A leucine on a short helix of the target, a bacterial peptidylprolyl isomerase, lies amid prolines and acidic side chains at the site considered here. A 73-residue minibinder meets this surface mainly through its first and third helices. All structures are computed rather than measured, so every effect on binding is a prediction.

Target sequence: MNNPKVCIQTDLGEILLELFPAQAPITVANFLRYVDENRYQGATFYRTVRLDNQPQSPVKIEVIQGGLGMGHHSAKLPPIPLETTDLTGLRHLDGTVSMARLEPDSAQSEFFICIGDQPELDYGGKRNPDGQGFAAFGRVLEGMEVVQQIHQLPAGGDVPPVQGQWILQPVRLISIKCV

Starting binder: MTKLEKDREALKKARKVIKEGVYSENPEEAIKEFKKIIEDAKKAGISEKQQKALEALLELWKYRIKKYKEEQQ

The two are predicted to dock like this:
């Protein structure tokens, strides 16, 4: 059985993802339900994390984050259990797609894409004090140049908790579809 | 066992059922096994957040099984 592929069309170009259901079945099933039920309408890439804009975080990472927004949203499904990288065998490498979350077991719709290897996001990593890392579930097959363009967009904003990381003109997810 | 350890054990069991159930000739039996894992984990004292997440996951997984069956037609 071939891994699912998902094409994200953005204002800046296309990003093609490969998902890993054999390794992260819960996380992939959740993401595909959002795709299948068209729950990402109005979604954007709205956050970019660069080495120069995360002064509140002693452990630096580089990602772009997208989804329906960090707050409450009627299209969000219930949260899923955190599939840690020690359970899945996946790692946060350049182009890895993973679920954003606050506390463990709170991921819903928000996802991020790594720019460069991000080992502090793996299980046992130090980005979050709980040490459980994030649920990697896919990778970019094509369109990493689009990801890198989004990563370099002007960012700012005074809104906690990610002050300085809000993309000033969020990039629309025009469509997101299995291919 | 701590709550975290209970949560992780329940997750390992649920993951195994989902992975095997996607390719199962009898998906209804896999769903039954998943429900039992949820009930056993609840009795063992997993966190309330994990309990709610696993219960919601059952519905998500039923959806995926339906989609896989349609793809096999």
């Amino acid at each position: 059985m071939n891994n699912p592929k998902v094409c994200i069309q953005t204002d800046l170009g296309e990003i093609l993802l490969e998902l890993f259901p054999a390794q992260a079945p819960i996380t992939v099933a959740n993401f595909l339900r959002y795709v299948d039920e068209n729950r990402y309408q109005g979604a954007t890439f709205y956050r970019t994390v660069r080495l120069d804009n995360q002064p509140q975080s002693p452990v630096k990472i580089e990602v772009i984050q997208g989804g329906l927004g960090m707050g409450h949203h009627s299209a969000k499904l219930p949260p899923i259990p955190l599939e840690t990288t020690d359970l899945t065998g996946l790692r946060h490498l350049d182009g890895t797609v993973s679920m954003a979350r606050l506390e463990p077991d709170s991921a819903q719709s928000e996802f991020f894409i790594c720019i460069g290897d991000q080992p502090e996001l793996d299980y046992g990593g130090k980005r979050n004090p709980d040490g459980q890392g994030f649920a990697a579930f896919g990778r970019v097959l094509e369109g990493m140049e689009v990801v890198q363009q989004i990563h370099q967009l002007p960012a700012g904003g005074d809104v906690p908790p990610v002050q300085g990381q809000w993309i000033l003109q969020p990039v629309r997810l025009i469509s997101i579809k299995c291919v | 066992m701590t709550k975290l350890e209970k949560d992780r054990e329940a997750l390992k069991k649920a993951r195994k059922v989902i992975k095997e159930g996607v390719y199962s000739e009898n998906p209804e039996e896999a769903i039954k096994e998943f429900k039992k894992i949820i009930e056993d984990a609840k009795k063992a004292g997993i966190s309330e957040k994990q309990q709610k997440a696993l219960e919601a996951l059952l519905e998500l997984w039923k959806y995926r099984i339906k989609k896989y069956k349609e793809e096999q037609q």

Each step makes substitutions in the incumbent, the best binder so far.

## Step 1: Arg15 and Gln50

The first variant is Arg15→Met/Gln50→Tyr. On helix 1, Arg15 hydrogen-bonds to the backbone of target Gln23 and Leu87 and forms a salt bridge with Glu83; on helix 3, Gln50 grazes target Pro81 and Asp105. Compared with the incumbent, the variant shows a predicted loss of affinity and is set aside.

Met15 rests against target Pro25, Glu83 and Leu87, and Tyr50 against Pro81 and Asp105. The added packing may not repay the loss of arginine's polar bonds, although neither substitution is isolated.

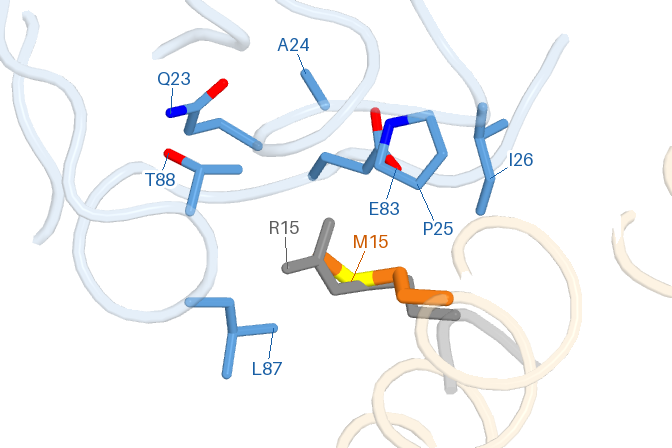
Arg15→Met, with the old side chain gray, the new one orange and target residues, including Gln23, Glu83 and Leu87, blue. Throughout, dashed lines are the polar contacts of just the one model drawn; the text goes by what most predictions agree on, which may be fewer bonds.

## Step 2: Tyr23 and Lys67

Tyr23→Lys/Lys67→Asn replaces a loop tyrosine lying against target Met1 and a helix 3 lysine that brushes target Asp36. The pair ranks below the incumbent in predicted binding and is dropped.

Neither new residue holds a steady contact, and binder Arg64 leaves target Ala29. Lost peripheral packing is a plausible cause.

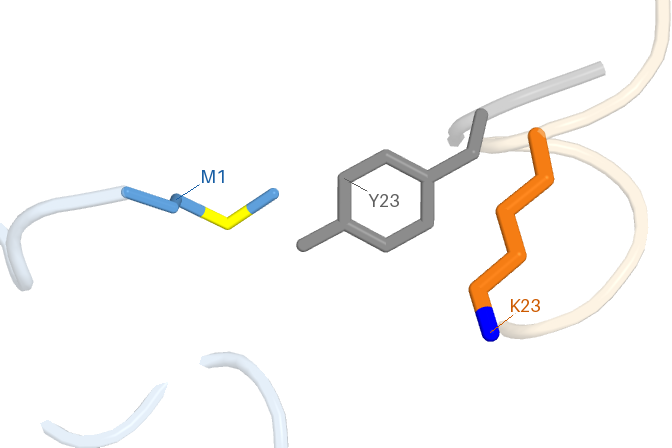
Tyr23→Lys beside target Met1.

## Step 3: Leu11 and Arg15

Leu11→Tyr/Arg15→Ala alters the arginine together with a helix 1 leucine seated on target Pro81 and Leu87. The combination is predicted to weaken binding greatly and is discarded.

The binder cannot be placed reliably, so its contacts are unknown. Alanine cannot supply arginine's polar bonds, and tyrosine may crowd the leucine's space.

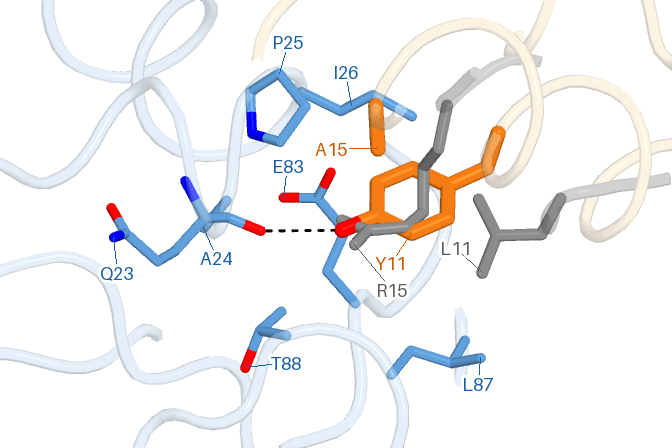
Leu11→Tyr/Arg15→Ala near target Gln23, Ile26, Glu83 and Leu87.

## Step 4: Lys19

Lys19→Thr shortens a helix 1 side chain that leans on target Pro25. It likely makes a looser binder, and the incumbent stays.

Thr19 scarcely reaches the proline, suggesting that lysine's hydrocarbon stem provides useful packing. Elsewhere, binder Tyr63 gains contact with target Glu37, while binder Lys49 loses its salt bridge to target Glu103.

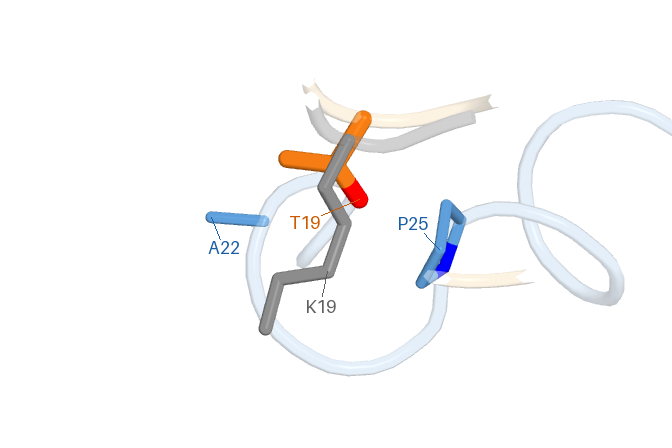
Lys19→Thr beside target Ala22 and Pro25.

## Step 5: Arg15 and Leu60

Arg15→His/Leu60→Ile changes the arginine along with a helix 3 leucine that covers target Ala29, Asn30 and Arg33. Relative to the incumbent, the variant shows a large loss of computed affinity and is rejected.

No dependable arrangement of the complex emerges. Histidine is shorter than arginine and mostly neutral, while isoleucine branches closer to the backbone than leucine; either could spoil the fit.

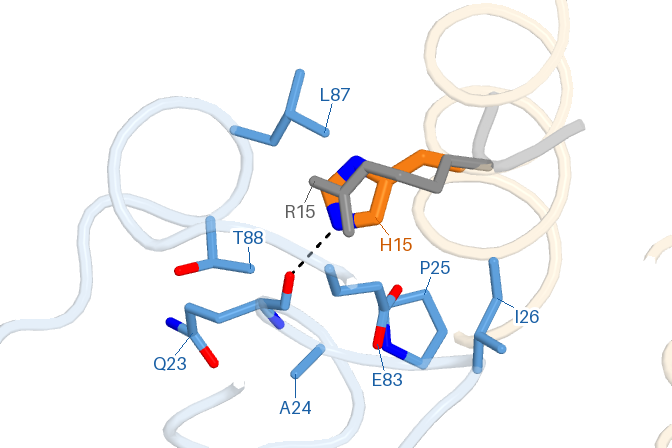
Arg15→His near target Gln23, Glu83 and Leu87.

## Step 6: Arg15

Arg15→Lys keeps a positive charge opposite target Glu83. Predicted binding falls far below the incumbent's, and arginine is retained.

Again the binder's position is uncertain, but here a single substitution is responsible. Charge alone appears insufficient: arginine's broad guanidinium group can engage a carboxylate and backbone carbonyls together, a geometry that lysine's amine probably cannot match.

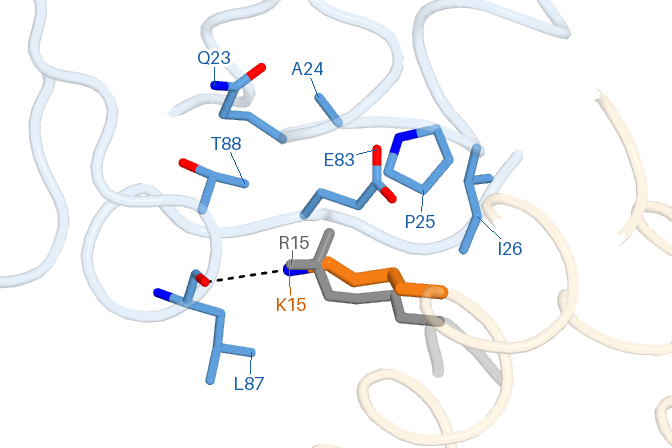
Arg15→Lys with target Gln23, Pro25, Glu83 and Leu87.

## Step 7: Ala53, Arg64 and Tyr68

Ala53→Thr/Arg64→Gln/Tyr68→Glu runs along helix 3. Ala53 touches target Pro81, Arg64 contacts target Ala29 and pairs with Asp36, and Tyr68 has no stable target partner. The set is predicted to weaken binding and is not kept.

Thr53 still meets the proline, Gln64 only skims the alanine, and Glu68 stays unengaged. Binder Lys67 takes over the salt bridge to target Asp36, but binder Lys49 loses its bridge to target Glu103, and binder Ala56 leaves target Pro78. The compensation seems incomplete.

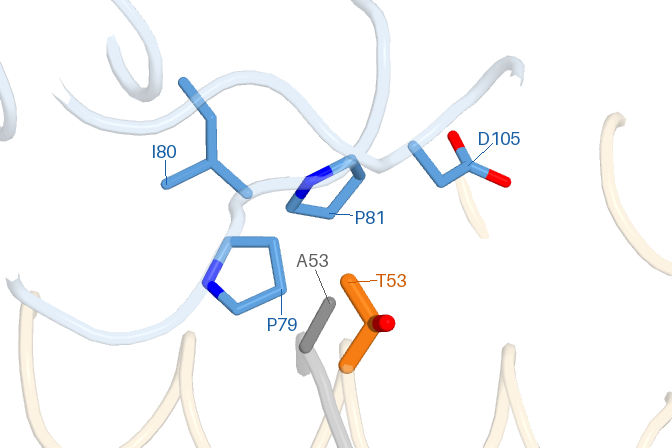
Ala53→Thr near target Pro79, Ile80, Pro81 and Asp105.

## Step 8: Asp7 and Lys49

In Asp7→Phe/Lys49→Ser, the helix 1 aspartate sits near the like charge of target Asp105, while the helix 3 lysine touches that residue and pairs with target Glu103. The change likely makes a much looser binder, so the incumbent stands.

Phe7 lies against target Pro81 and Asp105, but Ser49 makes no lasting contact. Binder Arg8 and Ile18 also lose target Tyr123 and Ile26, respectively. These losses may outweigh any relief of charge repulsion.

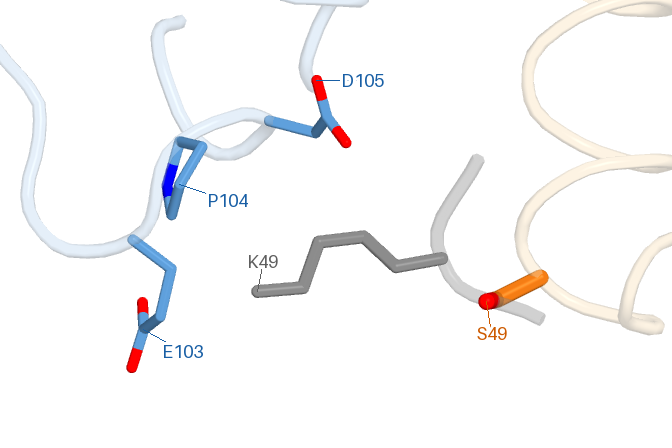
Lys49→Ser beside target Glu103, Pro104 and Asp105.

## Step 9: Arg15 and Leu60 again

Arg15→Phe/Leu60→Val puts an aromatic ring in place of target Glu83's partner and shortens the side chain over target Ala29. Against the incumbent, the variant shows a steep drop in modelled affinity and is abandoned.

The complex is too uncertain to inspect. Phenylalanine's ring cannot replace arginine's hydrogen bonds, and valine may fall short of the target helix.

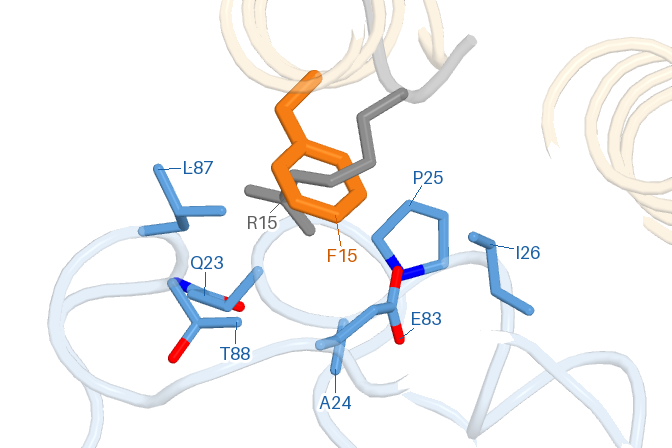
Arg15→Phe near target Gln23, Glu83 and Leu87.

## Step 10: Leu11, Leu60 and Tyr68

Leu11→Trp/Leu60→Thr/Tyr68→Ala replaces the leucines over target Pro81 and Ala29, plus the unengaged tyrosine. The variant ranks far beneath the incumbent in predicted binding and goes no further.

No trustworthy contacts are available to explain this. Tryptophan may be too bulky, or threonine too small and polar.

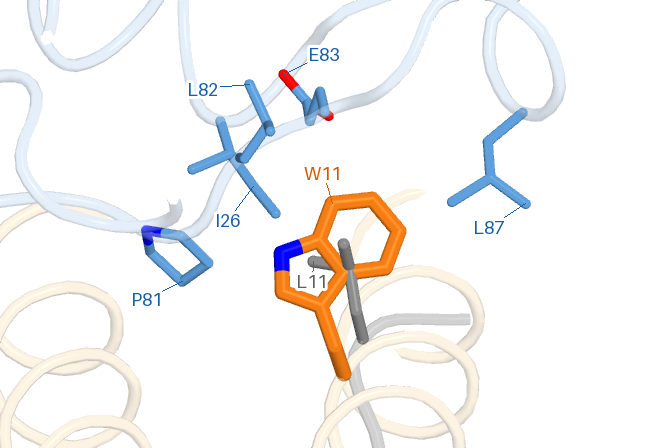
Leu11→Trp among target Ile26, Pro81, Glu83 and Leu87.

## Step 11: Leu57

Leu57→Ala trims a helix 3 residue facing target Ile26 and Pro81. It is predicted to strengthen binding greatly, and the variant becomes the incumbent.

Ala57 keeps both partners, while binder Ala56 loses target Pro78, so the contacts alone do not explain the gain. Possibly leucine overfills this space and a methyl group lets the helix settle more comfortably.

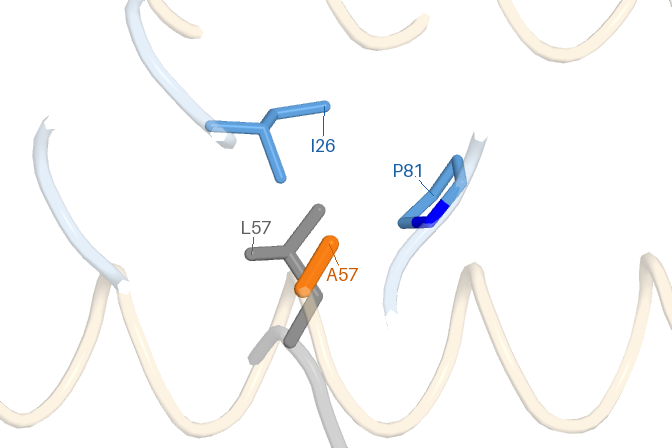
Leu57→Ala facing target Ile26 and Pro81.

## Step 12: Lys12 and Lys19

With Ala57 in place, Lys12→Met/Lys19→Trp exchanges helix 1 lysines that rest on target Leu87 and Pro25, respectively. The result is likely a far looser binder, and both lysines stay.

Met12 preserves its contact, whereas Trp19 leaves the proline for target Met1, Pro21 and Ala22. That displacement could be costly, as could removing positive charges near an acidic surface.

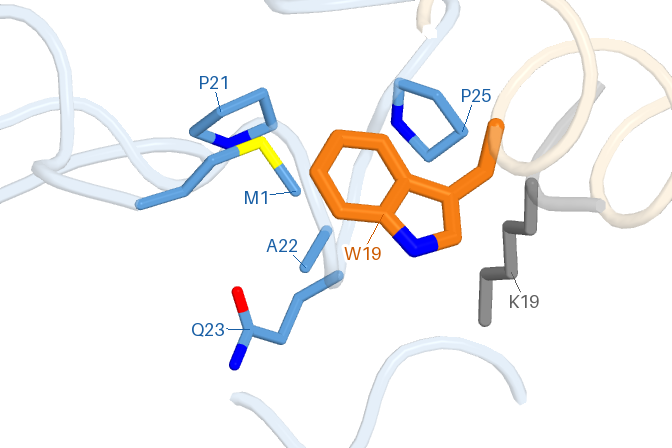
Lys19→Trp near target Met1, Pro21, Ala22 and Pro25.

## Step 13: Asp7 and Trp61

Asp7→Phe/Trp61→Glu removes the charge near target Asp105 and replaces a helix 3 tryptophan with no persistent target contact. Compared with the incumbent, the variant shows a gain in predicted affinity, and both substitutions are carried forward.

Phe7 meets target Pro81 and Asp105, while Glu61 remains off the interface. Binder Lys49 trades its packing for a hydrogen bond to the backbone of target Pro104, and binder Leu4 reaches target Gln132. Replacing repulsion with packing plausibly helps, which would implicate Ser49 in step 8, although Phe7 is never tested alone.

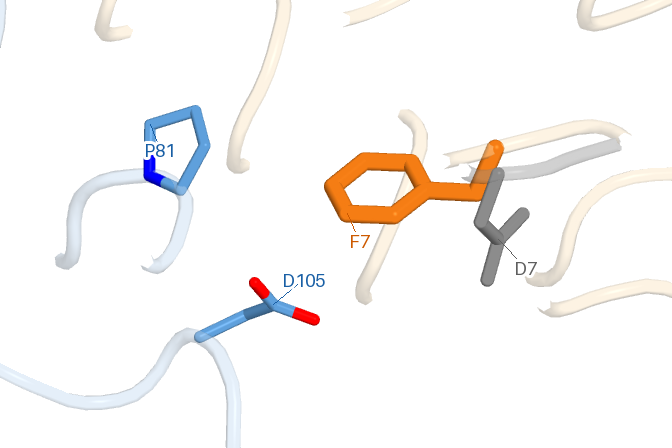
Asp7→Phe beside target Pro81 and Asp105.

## Step 14: Leu4 and Lys19

Leu4→Gln/Lys19→Val changes the helix 1 residues touching target Gln132 and Pro25. Predicted binding is about equal to that of the incumbent, which is retained.

Gln4 hardly reaches its partner, but Val19 keeps hold of the proline, which binder Arg15 now also touches. Position 19 seems able to do without a charge, though opposing effects could cancel.

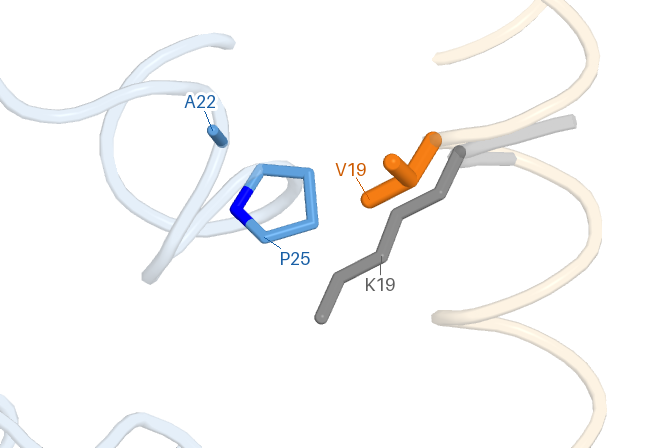
Lys19→Val beside target Ala22 and Pro25.

## Step 15: Ile18, Lys19 and Glu61

Ile18→Phe/Lys19→Val/Glu61→Phe alters a helix 1 isoleucine on target Pro25 and Ile26, the adjacent lysine on the same proline, and the unengaged glutamate. The combination is predicted to strengthen binding and is adopted.

Phe18 keeps both partners and adds target Ala29, Val19 spans target Ala22 and Pro25, and Phe61 makes no steady contact. Broader nonpolar coverage around the proline is the likely reason, but no single substitution can take the credit.

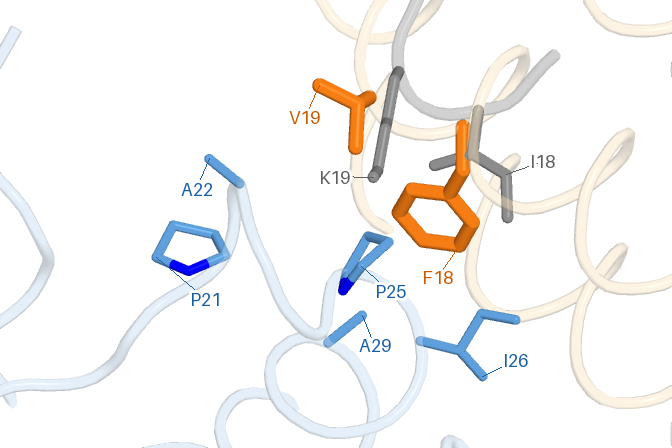
Ile18→Phe/Lys19→Val against target Ala22, Pro25, Ile26 and Ala29.

## What the predictions favor

The best design overall carries Asp7→Phe/Ile18→Phe/Lys19→Val/Leu57→Ala/Trp61→Phe. Its interface is modelled with confidence, and it is predicted to bind far better than the start.

Final binder: MTKLEKFREALKKARKVFVEGVYSENPEEAIKEFKKIIEDAKKAGISEKQQKALEAALELFKYRIKKYKEEQQ

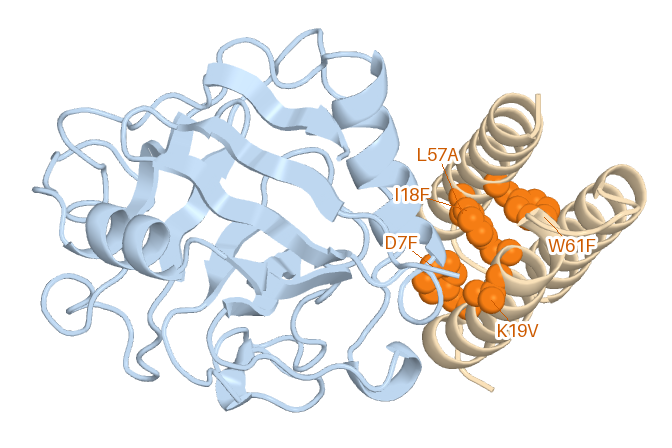
The final complex, with the target pale blue, the binder pale orange and side chains that differ from the start as orange spheres.

On helix 1, the predictions favor arginine at position 15, linking target Glu83 to the backbone of Gln23 and Leu87. Binder Arg8, never varied, adds polar bonds to target Thr84 and Asp86. Around these, the preferred side chains are nonpolar: phenylalanine at 7, leucine at 11, and phenylalanine and valine at 18 and 19 over target Pro25.

On helix 3, they favor a small residue at 57, facing target Ile26 and Pro81. Combined substitutions also support keeping Lys49, Leu60 and Arg64, along with Tyr23 in the binder's loop. The clearest things to avoid are replacing Arg15, even with lysine, and placing leucine at 57 or threonine at 19. Less certainly, the predictions disfavor large rings at 11, tryptophan at 19, β-branched residues at 60 and an acidic side chain beside target Asp105.